The binder covers a surface of the ribonuclease P protein component from an unclassified Desulfuromonas, where an exposed helix with aromatic and aliphatic side chains lies beside a few strands and a rim of basic residues.

Target sequence: MSLFRSYRFPPVNRLRHRWEFMLVRENGIVFRTKYFIVYQASNDKKLKRLGITASRKIGNAVLRNHIKRLIRQFFRLNFDKLPASVDISIICKRGAASLTYAQVSSELSFLVKGNENK

Starting design, an 85-residue minibinder with three helices: SFEEELREAEDRMLKEFVREMRRLKRQIREAQRRGDKEEAARLEREKRRAVREFKREGEAVEAASGGKESEFDELMAAFAEQDEQ

All structures, and all gains, losses and ties described here, are computational estimates rather than measurements. Each mutant is built on the running best and compared with it. Swapped residues belong to the binder, and the partners they contact belong to the target.

## Mutant 1

In Arg22Lys/Gly58Phe/Glu62Asp, the original Arg22 pairs with target Glu26 near the like charge of Arg25, the Gly58 backbone hydrogen-bonds to Trp19, and Glu62 hydrogen-bonds to His17. The mutant scores far below the starting design and has no reliable docked structure. One possible cause is a phenyl ring crowding the spot where glycine lets the second helix approach Trp19.

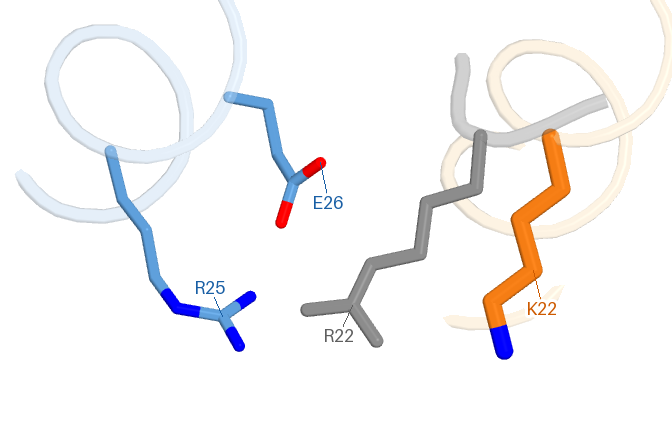
Arg22Lys near target Arg25 and Glu26, overlaid on the earlier pose, with the old side chain gray, the new one orange and target residues blue. These views use one predicted model apiece and draw its polar contacts as dashes; only those that persist from model to model count as bonds in the text.

## Mutant 2

Lys25Tyr/Leu75Tyr replaces a lysine that engages both the side chain and backbone of target Glu26, and a leucine that only grazes Arg18. These swaps are expected to hurt badly, and the binder's placement becomes uncertain. Tyrosine cannot form the salt bridge to Glu26, which may contribute.

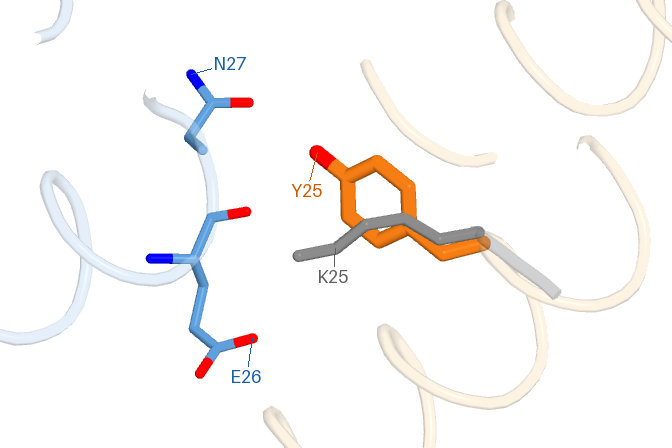
Lys25Tyr overlaid on the earlier pose, beside target Glu26 and Asn27.

## Mutant 3

Glu10Phe/Phe79Gln alters a salt bridge to target Arg18 and a ring resting on Met22 and Arg25. Much weaker binding is predicted, with no dependable pose. Losing either the charge pair or the nonpolar cover over Met22 could be responsible.

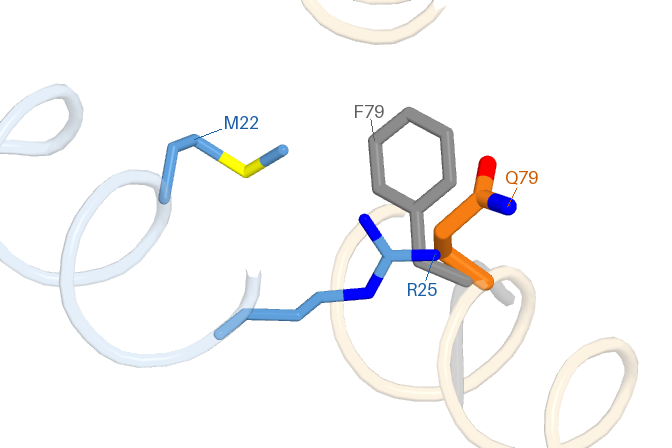
Phe79Gln with target Met22 and Arg25.

## Mutant 4

Leu14Lys/Lys25Arg/Ala80Leu changes the leucine lying against target Arg18, Trp19 and Met22, the lysine paired with Glu26, and a small residue facing Ile91. This mutant falls well below the running best and cannot be docked with confidence. Lys14 would bring a positive charge to a largely nonpolar patch beside Arg18, and Leu80 may be too bulky against the strands.

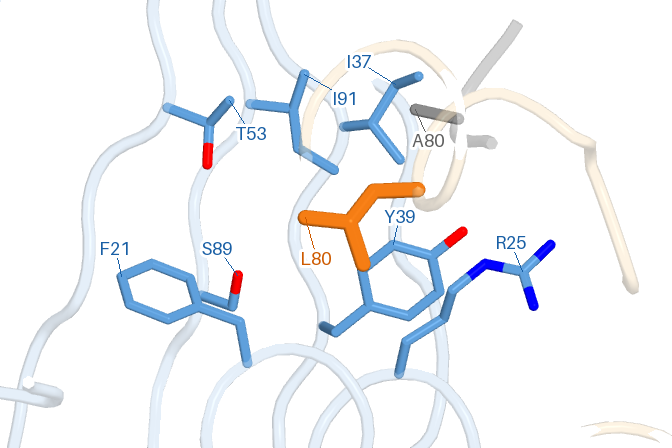
Ala80Leu among target Phe21, Arg25, Ile37, Tyr39 and Ile91.

## Mutant 5

Lys25Glu/Glu74Asp/Asp83Thr affects three salt bridges, to target Glu26, Arg56 and Arg25 respectively; Asp83 also hydrogen-bonds to Tyr39 and Arg32. The combination is expected to hurt greatly and yields no trustworthy complex. Reversing one charge, shortening a second side chain and neutralizing a third plausibly disrupts charge pairing across the site.

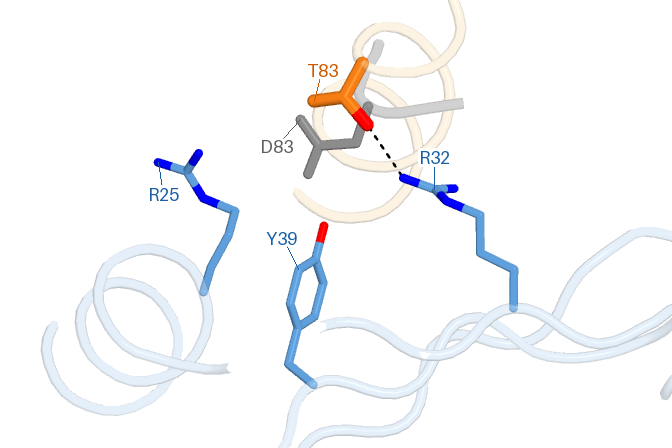
Asp83Thr with target Arg25, Arg32 and Tyr39.

## Mutant 6

Glu10Trp/Gly58Tyr/Leu75Glu replaces the glutamate paired with target Arg18, the glycine beside Trp19 and a leucine at the fringe of Arg18. It scores far below the running best, without a credible pose. As in mutants 3 and 1, an aromatic ring at binder position 10 or 58 accompanies the drop, suggesting that one needs its acid and the other has little room.

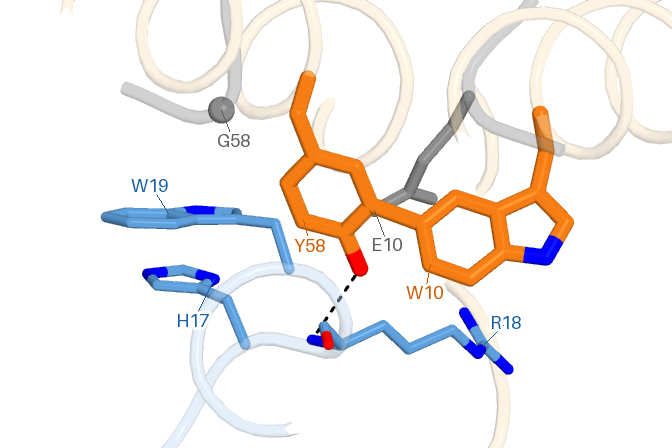
Gly58Tyr and Glu10Trp near target His17, Arg18 and Trp19.

## Mutant 7

In Glu10Asp/Arg19Lys/Phe72Asp, the original Glu10 pairs with target Arg18, Arg19 has no stable partner, and Phe72, in a loop, lies against Arg18 and Phe21. The mutant scores about level with the starting design, which remains the running best.

Asp10 retains the salt bridge, and Lys19 stays uninvolved. The binder shifts, and Asp72 reaches target Arg64, Lys68 and the Ala54 backbone. These gains may be offset by lost contacts from the first helix to Trp19 and Glu26.

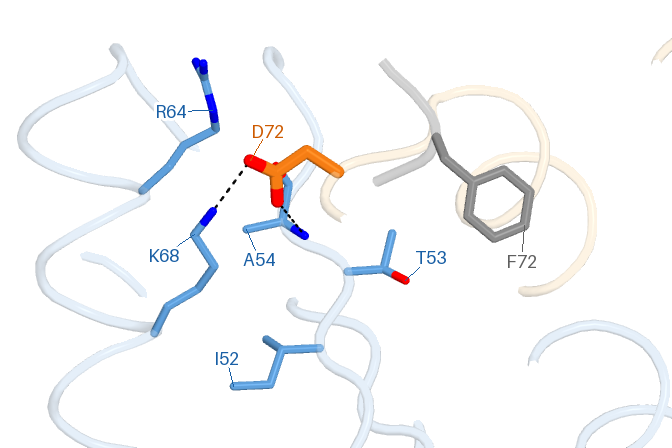
Phe72Asp with target Ala54, Arg64 and Lys68, the old binder overlaid on the new pose.

## Mutant 8

Lys25Pro/Glu74Met replaces the partners of target Glu26 and Arg56. The pair is predicted to bind far more weakly, and its docking is unresolved. Both salt bridges become impossible, and proline probably distorts the first helix as well.

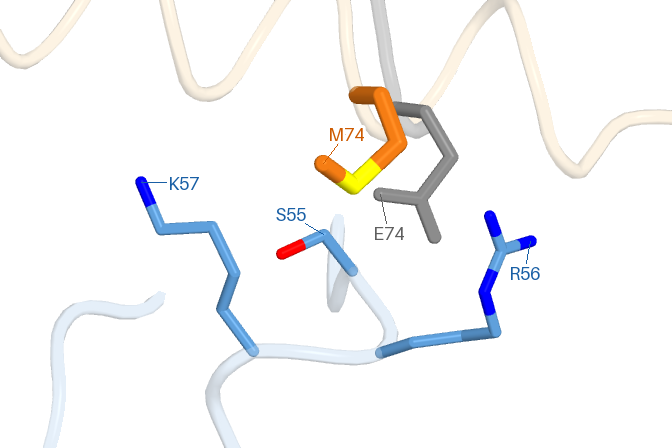
Glu74Met beside target Ser55, Arg56 and Lys57.

## Mutant 9

Arg22Lys/Glu71His changes the arginine between target Arg25 and Glu26, and a loop glutamate with no lasting contact. The mutant scores above the starting design and becomes the running best.

Neither new side chain holds a steady contact. The pose shifts, with binder Glu59 hydrogen-bonding to target Trp19 and Glu62 meeting Arg18, while Asp11 and Leu14 lose their hold on Arg18. Less repulsion from Arg25 may help, but the contacts do not clearly explain the gain. Lys22 alone is thus unlikely to account for mutant 1.

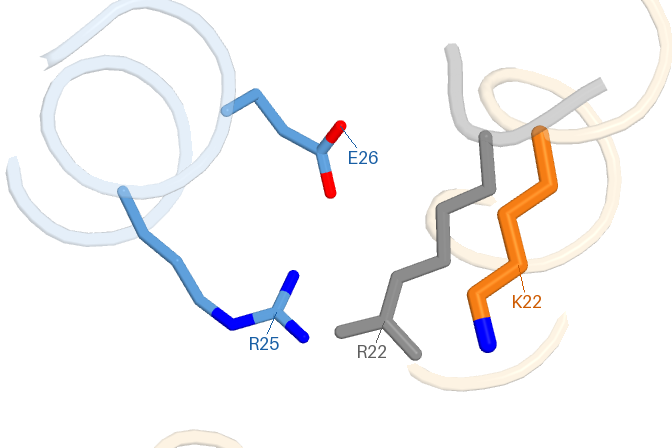
Arg22Lys with target Arg25 and Glu26.

## Mutant 10

Leu14Glu/Phe17Met alters two first-helix residues that now rest on target Met22 and Leu23, respectively. A large loss in affinity is predicted, and no convincing pose emerges. As with lysine earlier, a charge at binder position 14 probably suits this nonpolar surface poorly, though Met17 may share the blame.

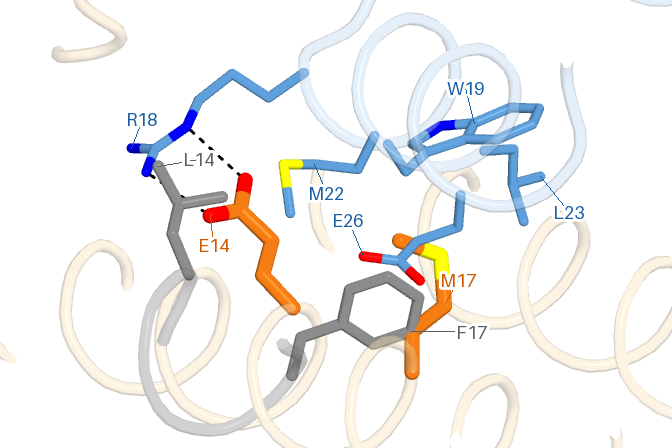
Leu14Glu and Phe17Met facing target Trp19, Met22 and Leu23.

## Mutant 11

Met76Phe/Phe79Leu changes neighbors on the third helix. Met76 nestles among target Phe21, Arg25, Tyr39, Thr53 and Ile91, while Phe79 covers Met22 and Arg25. Together the swaps are expected to help, and both are carried forward.

Phe76 keeps the methionine's partners and adds Met22, and Leu79 preserves the packing at its position. The ring may fill the hollow between target helix and strands more completely. Comparison with Gln79 in mutant 3 hints that nonpolar character matters more at 79 than aromaticity.

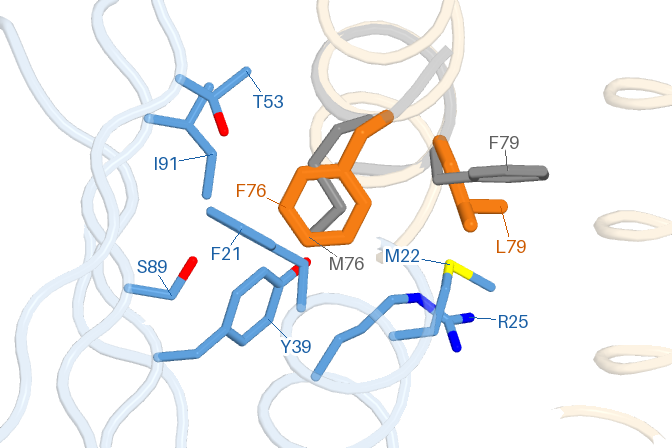
Met76Phe and Phe79Leu with target Phe21, Met22, Arg25, Tyr39 and Ile91.

## Mutant 12

Glu69Pro/Ser70Asn/Phe72Asp rewrites the loop before the third helix. Glu69 brushes target Arg18, Ser70 hydrogen-bonds to Arg56, and Phe72 lies on Arg18, Phe21 and Met22. This mutant is predicted to bind more tightly and takes over as the running best.

Pro69 rests on target Arg16, Asn70 hydrogen-bonds to the backbone at Arg16 and Arg18, and Asp72 sits against Arg18. Binder Asp11 and Leu14 also regain Arg18. A stiffer loop aligned with the target backbone could explain the gain. Asp72 also appeared in the neutral mutant 7, so its own contribution is unclear.

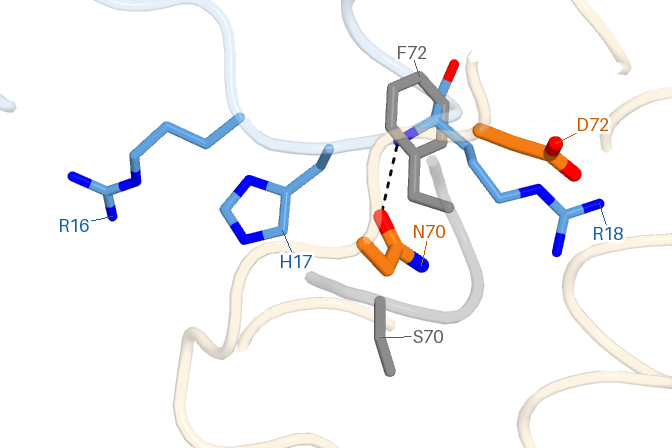
Ser70Asn and Phe72Asp with target Arg16, His17 and Arg18, the old binder overlaid on the new pose.

## Mutant 13

Phe54Lys/Gly67Leu replaces a ring spanning target Trp19, Met22 and Leu23, and a glycine whose backbone hydrogen-bonds to His17. The result scores far below the running best. Neither new residue keeps a stable contact, and binder Glu62 loses its bond to Trp19. New salt bridges from Asp72 and Asp73 apparently cannot make up for the uncovered nonpolar patch or the altered loop.

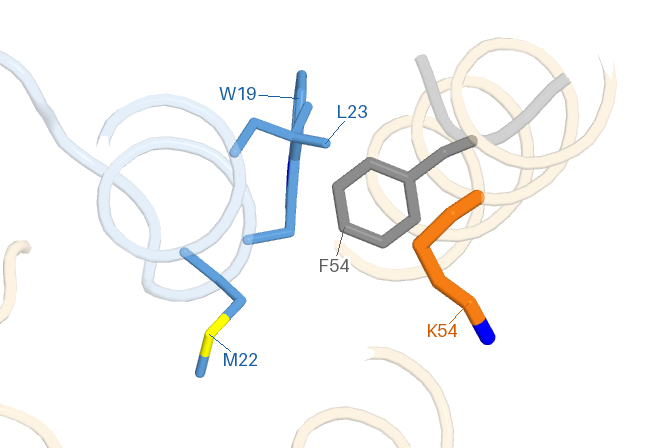
Phe54Lys opposite target Trp19, Met22 and Leu23.

## Mutant 14

Leu14Asp/Glu84Ile changes the leucine on target Arg18, Trp19 and Met22, and a glutamate that touches Ile37 and pairs with Lys93. The swaps are expected to hurt considerably. Asp14 forms a salt bridge with Arg18 but leaves Trp19, and binder Glu10 loses its own bridge to Arg18. Ile84 packs against Arg32 and Ile37 but gives up Lys93. The new charge pair seems poor compensation for these losses.

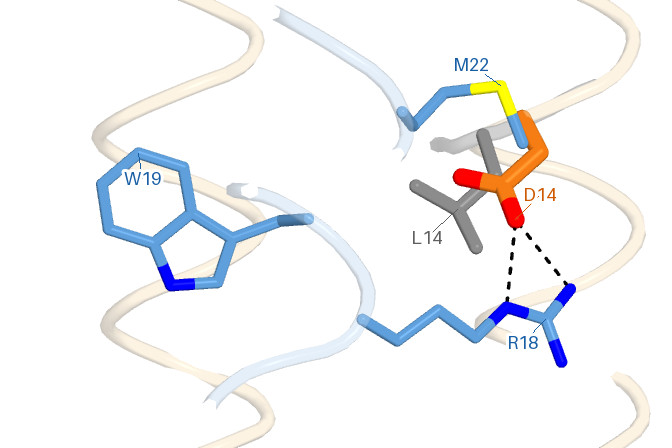
Leu14Asp with target Arg18, Trp19 and Met22.

## Mutant 15

Asp11Trp/Lys55Arg affects salt bridges to target Arg18 and Asp44; Lys55 also leans on Leu23. Predicted binding is essentially unchanged, so neither swap is retained. Trp11 finds no steady partner, while Arg55 lies against Trp19. Both bridges may be dispensable, or the new packing may balance their loss.

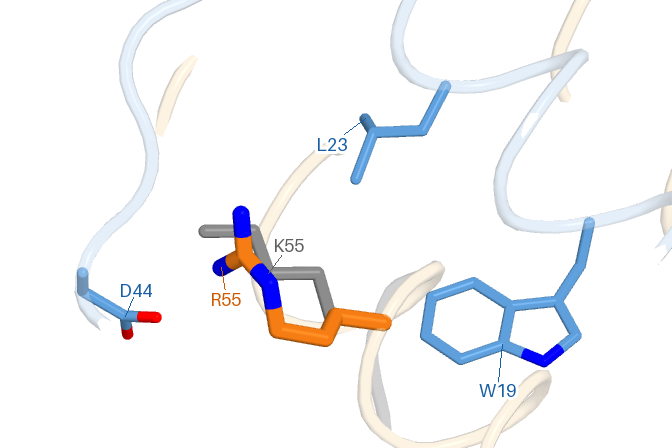
Lys55Arg with target Trp19, Leu23 and Asp44.

## Mutant 16

In Asp11Glu/Glu62Ser, the original Asp11 pairs with target Arg18, and Glu62 touches His17 and hydrogen-bonds to Trp19 near the like charge of Glu20. The mutant ties with the running best, which stays in place. Glu11 only skims Arg18, whereas Ser62 keeps both contacts without the repulsion, so small effects may cancel.

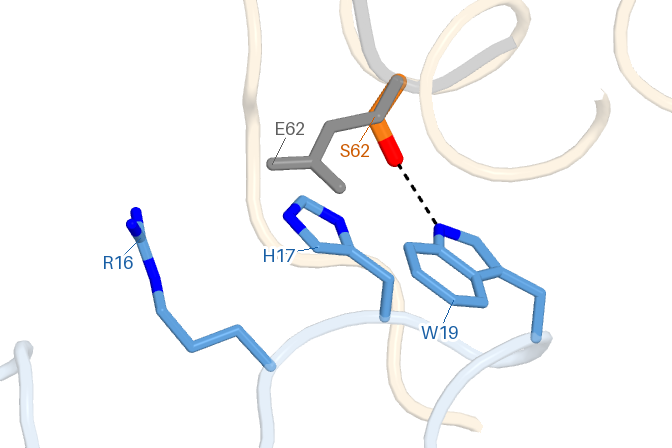
Glu62Ser with target Arg16, His17 and Trp19.

## What the predictions favor

The best design overall is mutant 12, carrying Arg22Lys/Glu69Pro/Ser70Asn/Glu71His/Phe72Asp/Met76Phe/Phe79Leu. It scores far above the starting design, with a confidently modelled interface.

Final design: SFEEELREAEDRMLKEFVREMKRLKRQIREAQRRGDKEEAARLEREKRRAVREFKREGEAVEAASGGKPNHDDELFAALAEQDEQ

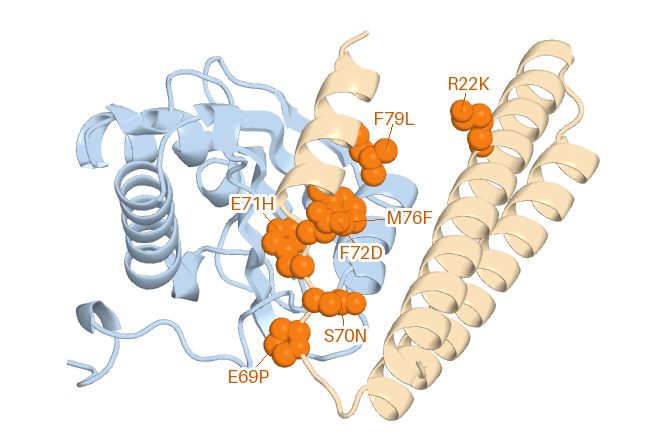
The final complex, with the target pale blue, the binder pale orange and side chains that differ from the start shown as orange spheres.

Because every mutant combines swaps, preferences at single positions are inferences. The predictions favor nonpolar cover for target Trp19, Phe21, Met22 and Leu23, supplied by binder Leu14, Phe17, Phe54, Phe76 and Leu79. Small residues appear to suit binder position 58, beside Trp19, and position 80, against Ile91. The binder loop from 67 to 72 does best following the target from Arg16 to Arg18, largely through backbone hydrogen bonds; in the final model, its His71 also reaches Phe21, Ile52 and Thr53.

Around this core, the predictions favor binder acids at 10, 73, 83 and 84, facing target Arg18, Lys68, Arg25 and Lys93, and glutamate at 74 beside Arg56. Binder Lys25 pairs with Glu26, and every replacement tried there, even arginine, accompanies a large predicted loss. Binder positions 11, 55 and 62 look more tolerant. The changes to avoid are charges at 14 or 54, aromatic rings at 10 or 58, and giving up nonpolar packing for an extra salt bridge.